The starting design is a nanobody modelled against the sulfur carrier protein ThiS from Sporomusaceae.

Target sequence: MTLTINGKEEIVANGTTLAALIQEKGLKPAVIVVEYNGTIVKKEEWPNIILKNTDCLEIVAFIGGG

Starting binder: EVQLLESGGGEVQPGGSLRLSCAASGFPISKAPLSWYRQAPGKQREWVSTILRSGKIIYAESVKGRFTISRDNAKNTLYLQMSSLRAEDTAVYYCAKDSFLGSISDDFDFSWGQGTLVTVKP

Predicted structure:
């Protein structure tokens, strides 16, 4: 399936959850915020979000501890 | 070239208010997530607030209800309205543009301003 992540298309395996995608990309949950189709979603929700074709993600990192 | 220029810092009494500005050039501020950070003397840089491309806003718990982030797309300027200021809010405040690429595995490169000092006198 094809997603848009931060304005760019990416191909992701069917059935991938948002939690699995974050883990595959090596991102630390404590330092990012995720907007899923216009809605900010908390880390606890990520395992329950099954990504679909044409879904849009915005992933923003923030710096803590320098 | 991306440039960020903070202003509006100064000295204020506890309970006071200040409005910080971050004039941006080289990109439309509506096209990138923008953040405020702060760094107190001898401490690590701390995230304060972010406004997303969509216009959605998030705050650090320590500033919720006291600080308001906003942007004016016509002036290409990011703002931080600070109220109910406390001594622990004393810091250099930075605005930042998130340069995170569409390939999430590659880079967390941020563009930073030079900072503006806020001092809350005890």
């Amino acid at each position: 399936m094809t997603l848009t992540i931060n304005g760019k298309e990416e191909i992701v395996a069917n059935g991938t959850t948002l939690a699995a995608l974050i883990q595959e990309k090596g991102l630390k949950p404590a330092v990012i915020v995720v907007e899923y189709n216009g809605t900010i979603v908390k880390k606890e929700e990520w395992p329950n979000i099954i990504l679909k074709n044409t879904d849009c993600l915005e992933i923003v990192a923030f710096i803590g501890g320098g | 070239e991306v440039q960020l220029l903070e202003s509006g810092g100064g000295e204020v009494q506890p309970g006071g208010s200040l409005r910080l500005s971050c004039a941006a050039s080289g990109f439309p501020i509506s096209k990138a997530p923008l953040s405020w950070y702060r760094q107190a003397p001898g401490k690590q840089r701390e995230w304060v607030s972010t406004i997303l491309r969509s216009g959605k806003i998030i705050y650090a718990e320590s500033v919720k209800g006291r600080f308001t982030i906003s942007r004016d797309n016509a002036k290409n300027t990011l703002y931080l309205q600070m109220s109910s200021l406390r001594a622990e809010d004393t810091a250099v405040y930075y605005c930042a543009k998130d340069s995170f690429l569409g390939s999430i595995s590659d880079d967390f490169d941020f563009s930073w301003g030079q900072g503006t000092l806020v001092t809350v006198k005890p």

All structures and binding outcomes here are computed, not measured. Numbering is sequential along each chain and follows no antibody scheme.

The binder's CDR2 loop lies against target strand residues V33, E35, E58 and V60, and CDR1 also touches V60. CDR3 reaches target I5, N6, K25, L27, I59, A61 and I63, while the binder's framework residues Y37, W47 and W112 cover target F62 and I63. Each mutant edits the parent, the best binder so far.

## Mutant 1

Problem: Binder R53 forms a salt bridge with target E58, and S105 grazes target K25. Does R53Y/S105T improve binding?

Solution: No, a regression is predicted, and the parent stays. The mutant has no reliable placement on the target. Losing the charge pair is a plausible cause, though the edits are not tested separately.

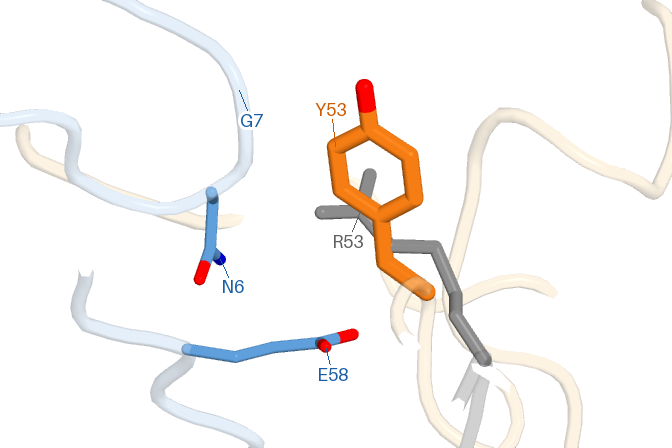
R53Y beside target N6, G7 and E58, with the old side chain gray, the new one orange and target residues blue. These views use one predicted model apiece and draw its polar contacts as dashes; some don't hold up in repeat predictions, and the text doesn't count them.

## Mutant 2

Problem: Binder I58 rests on target V33, and F108 on target L27 and A61. Does I58L/F108W affect binding?

Solution: It doesn't appear to in the model, so the parent is kept. L58 still meets target V33, and W108 adds target I59. Neighbouring contacts shift, but these hydrophobic replacements seem to do much the same job.

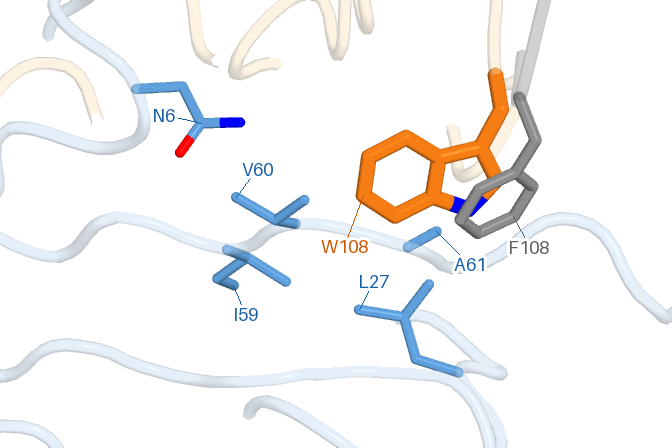
F108W among target L27, I59 and A61.

## Mutant 3

Problem: Binder L52 touches target E35, I40 and V60, and S54 hydrogen-bonds to E35. Binder K56 bonds to the target's G38 backbone and leans on I40. Would L52S/S54R/K56Y be a gain or a loss?

Solution: A large predicted loss, and the edits are dropped. No dependable complex emerges. Shrinking the leucine while enlarging two polar neighbours may spoil the fit around target E35.

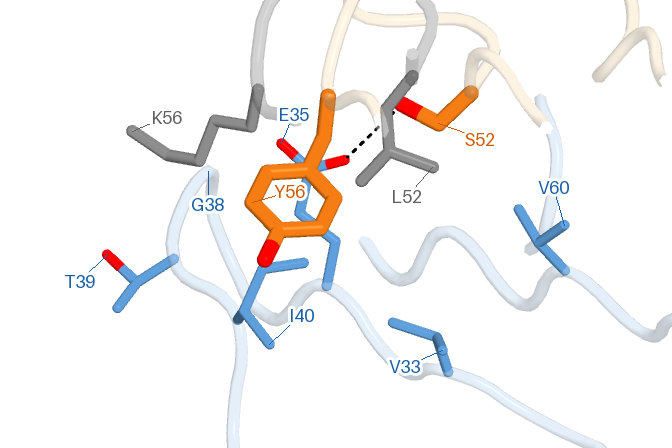
K56Y and L52S near target E35, G38, I40 and V60.

## Mutant 4

Problem: Binder R53 pairs with target E58, and S54 with target E35. Does R53E/S54N favour binding or disfavour it?

Solution: It strongly disfavours predicted binding, and the parent stands. The binding geometry is uncertain, but a negative charge facing target E58 would probably turn attraction into repulsion.

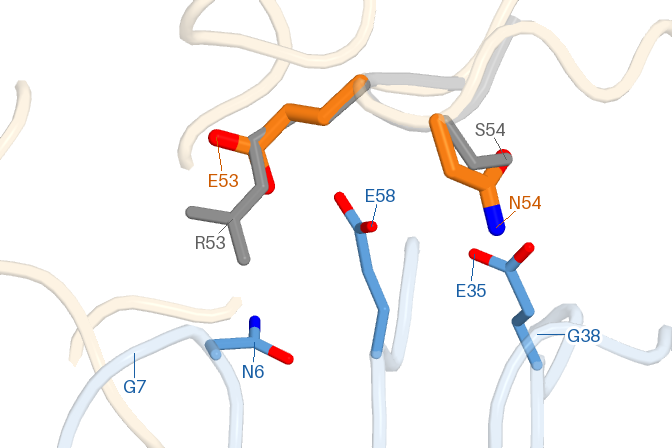
R53E/S54N, laid onto the parent's pose, near target E35 and E58.

## Mutant 5

Problem: Binder R53 bridges to target E58, while F100 lies against target N6. Is R53F/F100W likely to reinforce the interaction?

Solution: No, it is expected to undermine it, so neither edit is kept. The model cannot place this mutant with confidence. Phenylalanine cannot form arginine's salt bridge, which may explain the decline.

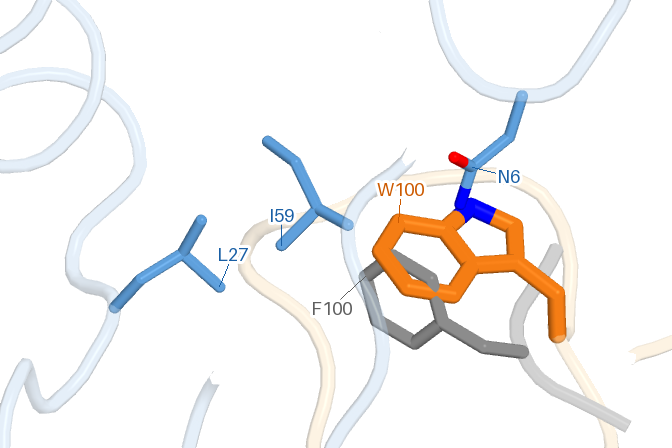
F100W beside target N6, L27 and I59.

## Mutant 6

Problem: Binder I58 contacts target V33, and F108 contacts target L27 and A61. Does I58W/F108M bind more tightly than the parent?

Solution: No, less tightly by prediction, and the parent remains. With no trustworthy pose, the cause is open. Tryptophan may be too bulky beside target V33, or methionine may replace the ring poorly.

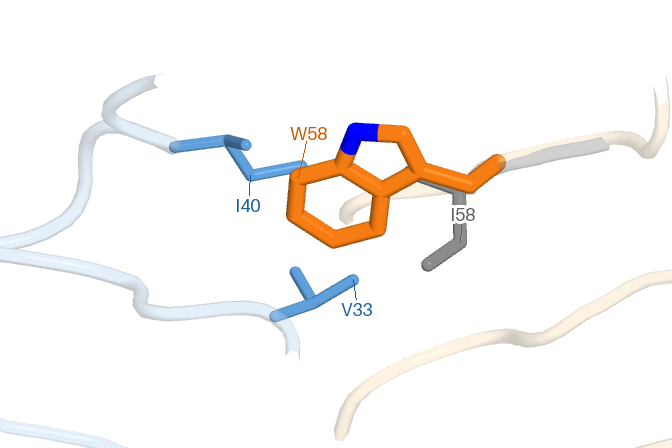
I58W, laid onto the parent's pose, near target V33 and I40.

## Mutant 7

Problem: Binder S54 hydrogen-bonds to target E35, D98 skims target V60 and A61, and F110 rests on target I63. Is S54T/D98F/F110Y an improvement?

Solution: Yes, a large predicted improvement, and it becomes the parent. T54 keeps the hydrogen bond and presses against target E35 and E58. F98 covers target V60 and A61, and Y110 retains I63 while bonding to the A61 backbone. Replacing a charge beside nonpolar residues and satisfying a backbone group could both help, but no edit is isolated.

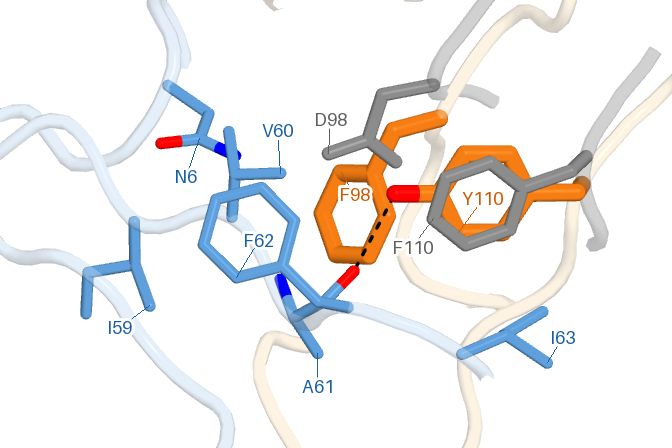
F110Y and D98F along target V60, A61, F62 and I63.

## Mutant 8

Problem: Binder K56 touches target E35 and I40 and bonds to the G38 backbone. Binder I104 meets target I5 and K25. Does K56T/I104S change how well the binder binds?

Solution: Not noticeably in the prediction, so the parent stays. T56 hydrogen-bonds to target E35 and keeps I40, while S104 only brushes K25. Binder F108 picks up target L27, so gains and losses may cancel.

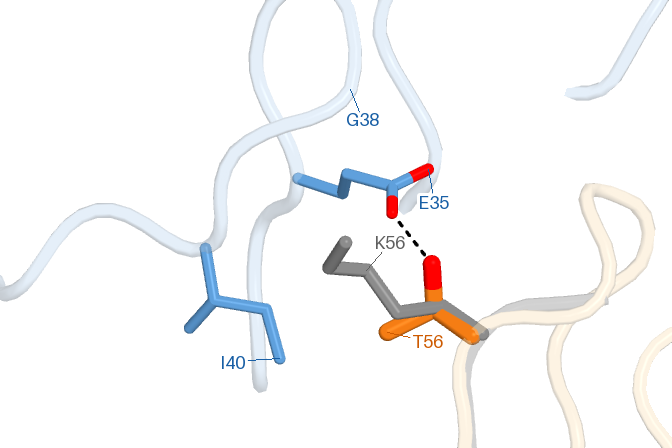
K56T beside target E35, G38 and I40.

## Mutant 9

Problem: Binder R53 lies along target N6 and G7 and pairs with E58, while F98 covers target V60 and A61. Would R53Q/F98V be a gain or a loss?

Solution: A heavy computed loss, and the mutant is set aside. Its pose is unresolved. Glutamine lacks the charge and valine the reach of the residues they replace, so both sites may suffer.

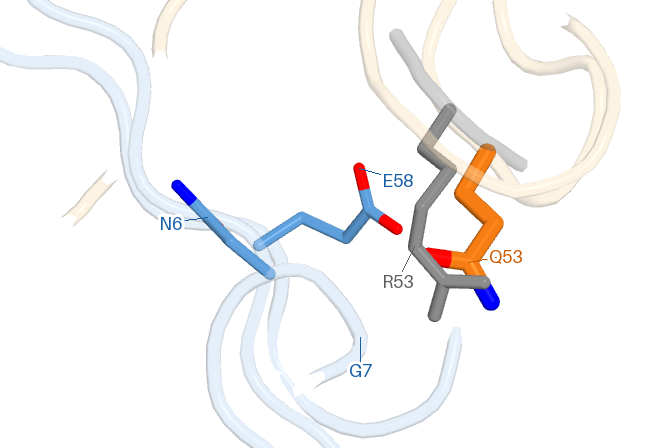
R53Q near target N6, G7 and E58.

## Mutant 10

Problem: Binder K56 contacts target E35, G38 and I40; F98 contacts target V60 and A61; and I104 contacts target I5 and K25. Does K56R/F98H/I104L favour binding or disfavour it?

Solution: It sharply disfavours it in the model, and the parent is retained. R56 gains a salt bridge to target E35, and H98 keeps V60 and bonds to the A61 backbone. However, L104 makes no lasting contact, and binder F100 loses target L27. The new polar bonds apparently cannot repay the lost hydrophobic packing.

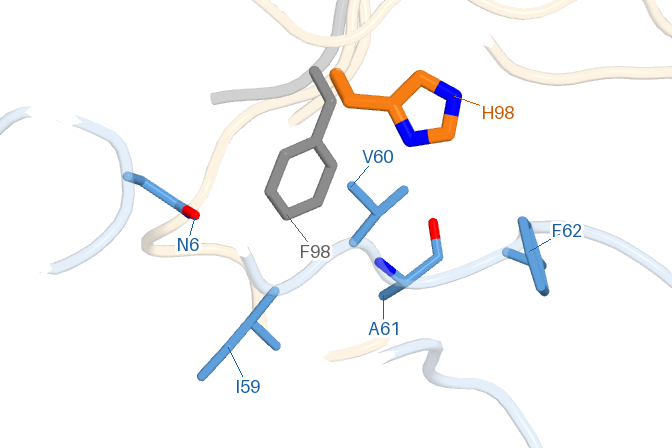
F98H beside target V60 and A61.

## Mutant 11

Problem: Binder I58 touches target V33 and F62, while D107 has no stable partner on the target. Is I58L/D107P likely to reinforce the interaction?

Solution: Yes, it is predicted to, and both edits carry forward. L58 keeps target V33, and P107 settles against target G26 and L27. Proline may also stiffen CDR3. Since I58L appeared in a neutral mutant, D107P is the likelier contributor, though it is never tested alone.

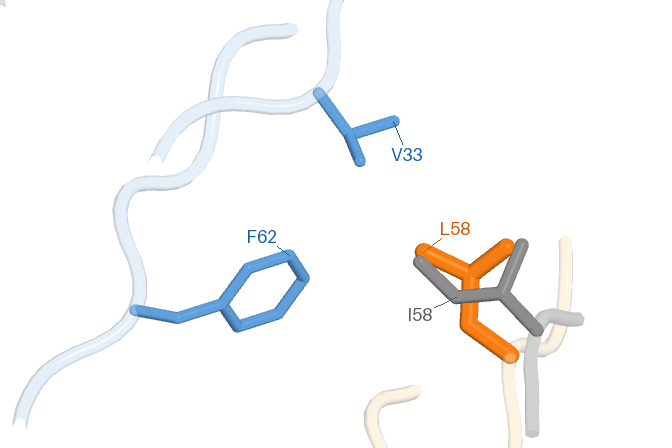
I58L near target V33 and F62.

## Mutant 12

Problem: Binder R53 engages target N6, G7 and E58. Binder Y110 bonds to the target's A61 backbone and rests on I63. Does R53Y/Y110L bind more tightly than the parent?

Solution: No, far less tightly as modelled, so the parent holds. No convincing arrangement is found. The new side chains can supply neither the salt bridge nor the hydroxyl at binder position 110, a likely double cost.

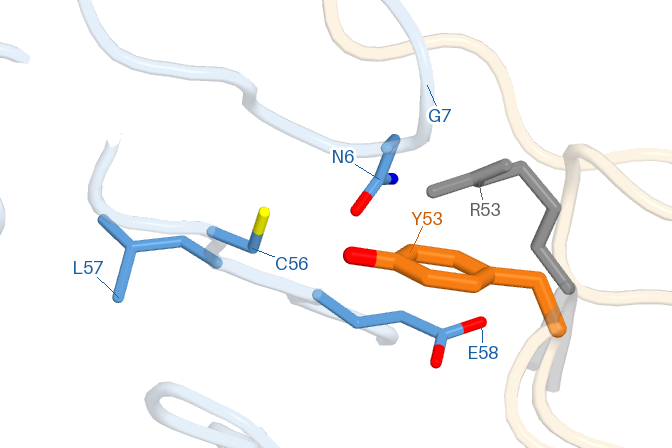
R53Y beside target N6, G7 and E58.

## Mutant 13

Problem: Binder P107 sits on target G26 and L27, and Y110 engages target A61 and I63. Does P107G/Y110R represent an improvement?

Solution: No, a severe predicted regression, and it is discarded. The binder's position is too uncertain to assign contacts. Glycine may loosen the loop, and arginine's charge may suit target I63 poorly.

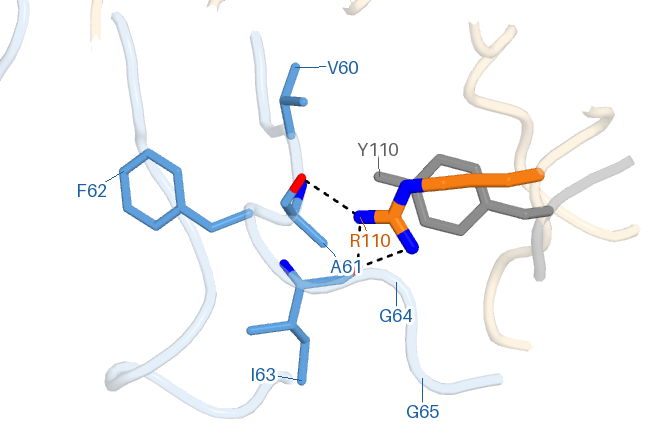
Y110R near target A61, F62 and I63.

## Mutant 14

Problem: Binder F98 spans target I59, V60 and A61, and F108 meets target A61 and I63. Does F98V/F108I affect binding?

Solution: It seems to: predicted binding weakens greatly, and the parent stays. V98 scarcely reaches target V60 and A61, and I108 keeps only A61. Binder R53 and P107 also lose some packing. The smaller, branched side chains probably cannot fill the space the rings occupied.

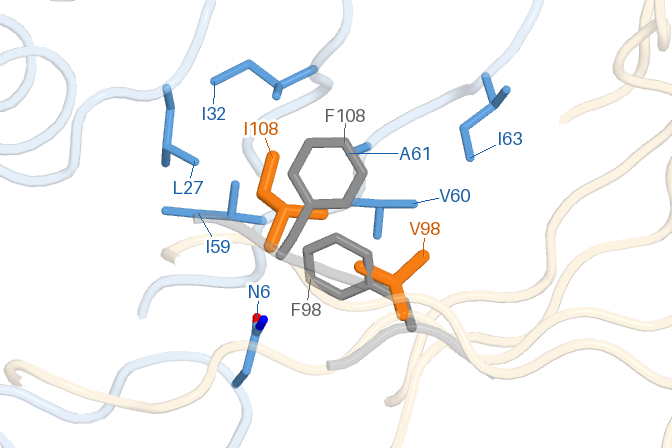
F98V/F108I along target I59, V60, A61 and I63.

## Mutant 15

Problem: Binder R53 touches target N6 and G7 and bridges to E58. Binder F100 nestles among target I5, N6, K25 and I59. Would R53S/F100T be a gain or a loss?

Solution: A large loss by prediction, leaving the parent in place. S53 hydrogen-bonds to target E58, but the salt bridge is gone, and T100 merely grazes target I5, K8 and E10. Contacts gained elsewhere seem unable to replace the charge and the ring.

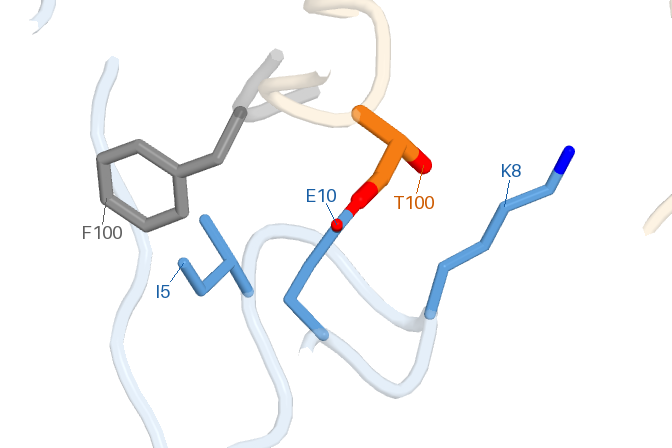
F100T, with the parent laid onto the mutant's pose, near target I5, K8 and E10.

## Mutant 16

Problem: Binder P33 touches target V60, and K56 lies against target E35 and I40. Does P33H/K56T favour binding or disfavour it?

Solution: It favours predicted binding, and this mutant becomes the parent. H33 keeps target V60, adds packing with N6 and E58, and hydrogen-bonds to N6 and the I59 backbone. T56 bonds to target E35. Histidine's polar ring plausibly suits this mixed surface, though the two edits share the result.

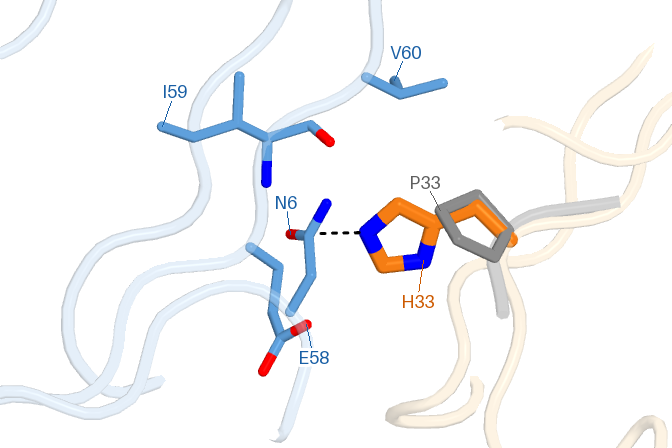
P33H among target N6, E58, I59 and V60.

## Mutant 17

Problem: Binder F100 contacts target N6, L27 and I59, while I104 only skirts target E24, K25 and G26. Is F100W/I104P likely to reinforce the interaction?

Solution: No, the prediction leaves it about as is, and the parent is kept. W100 adds target I5 and K25 and a hydrogen bond to E10, while P104 remains peripheral. The wider contacts do not explain the unchanged outcome.

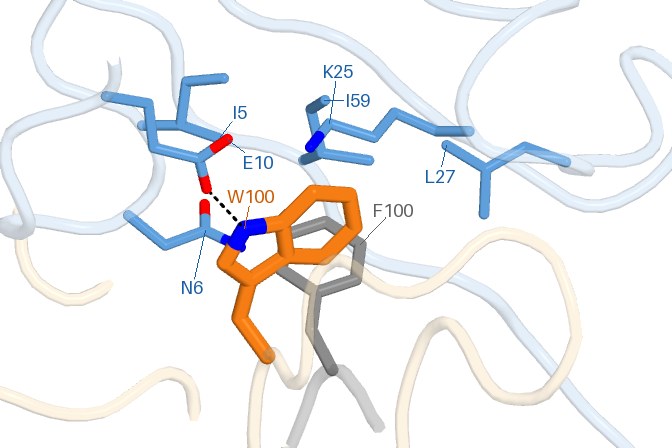
F100W among target I5, N6, E10, K25, L27 and I59.

## Mutant 18

Problem: Binder T56 hydrogen-bonds to target E35, and F100 rests on target N6, L27 and I59. Does T56N/F100N bind more tightly than the parent?

Solution: No, it is computed to bind much less tightly and is dropped. N56 keeps the bond to target E35 and adds one to the G38 backbone, but N100 holds no steady contact. Vacating that largely hydrophobic patch is the probable cost.

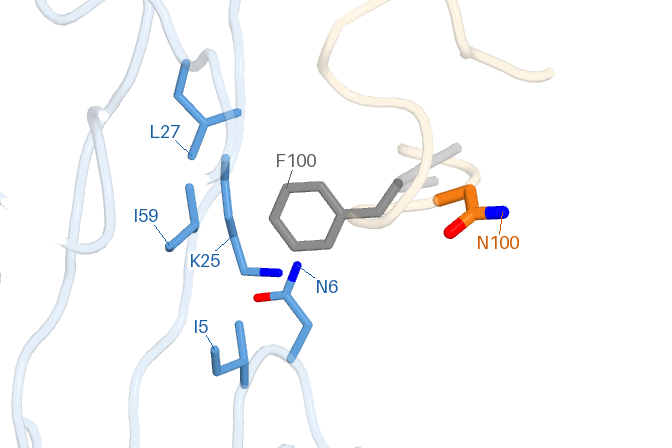
F100N near target N6, L27 and I59.

## The resulting design

The best design is mutant 16, carrying P33H/S54T/K56T/I58L/D98F/D107P/F110Y. It is predicted to bind far better than the start, with a confidently modelled interface.

Final binder: EVQLLESGGGEVQPGGSLRLSCAASGFPISKAHLSWYRQAPGKQREWVSTILRTGTILYAESVKGRFTISRDNAKNTLYLQMSSLRAEDTAVYYCAKFSFLGSISDPFDYSWGQGTLVTVKP

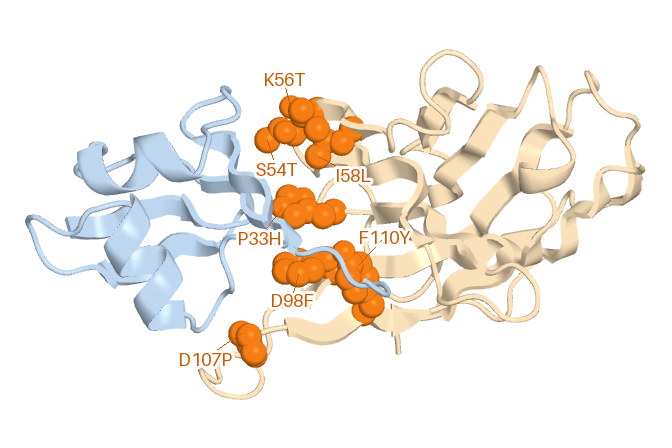
The whole final complex, with the target pale blue, the binder pale orange and side chains that differ from the start as orange spheres.

## What does ThiS want from a binder?

The predictions favour aromatic cover for the target's I59 to I63 stretch and nearby L27. Binder F98, F100, F108 and Y110 supply it, with framework Y37, W47 and W112, while P107 meets target G26 and L27. Tryptophan appears tolerated at binder positions 100 and 108. Rings that also hydrogen-bond to the target backbone, as binder H33, Y37 and Y110 do, seem well suited.

At the target's acidic E35 and E58, the favoured design offers R53 for a salt bridge, T54 and T56 for hydrogen bonds, and L52 for packing. Binder position 58 accepts leucine or isoleucine against target V33, and position 104 appears fairly permissive.

The predictions argue against replacing binder R53, or putting smaller or more polar residues in place of F98, F100, F108 or Y110. Every such mutant fares worse, although each carries more than one edit. Extra polar bonds do not appear to make up for lost hydrophobic packing.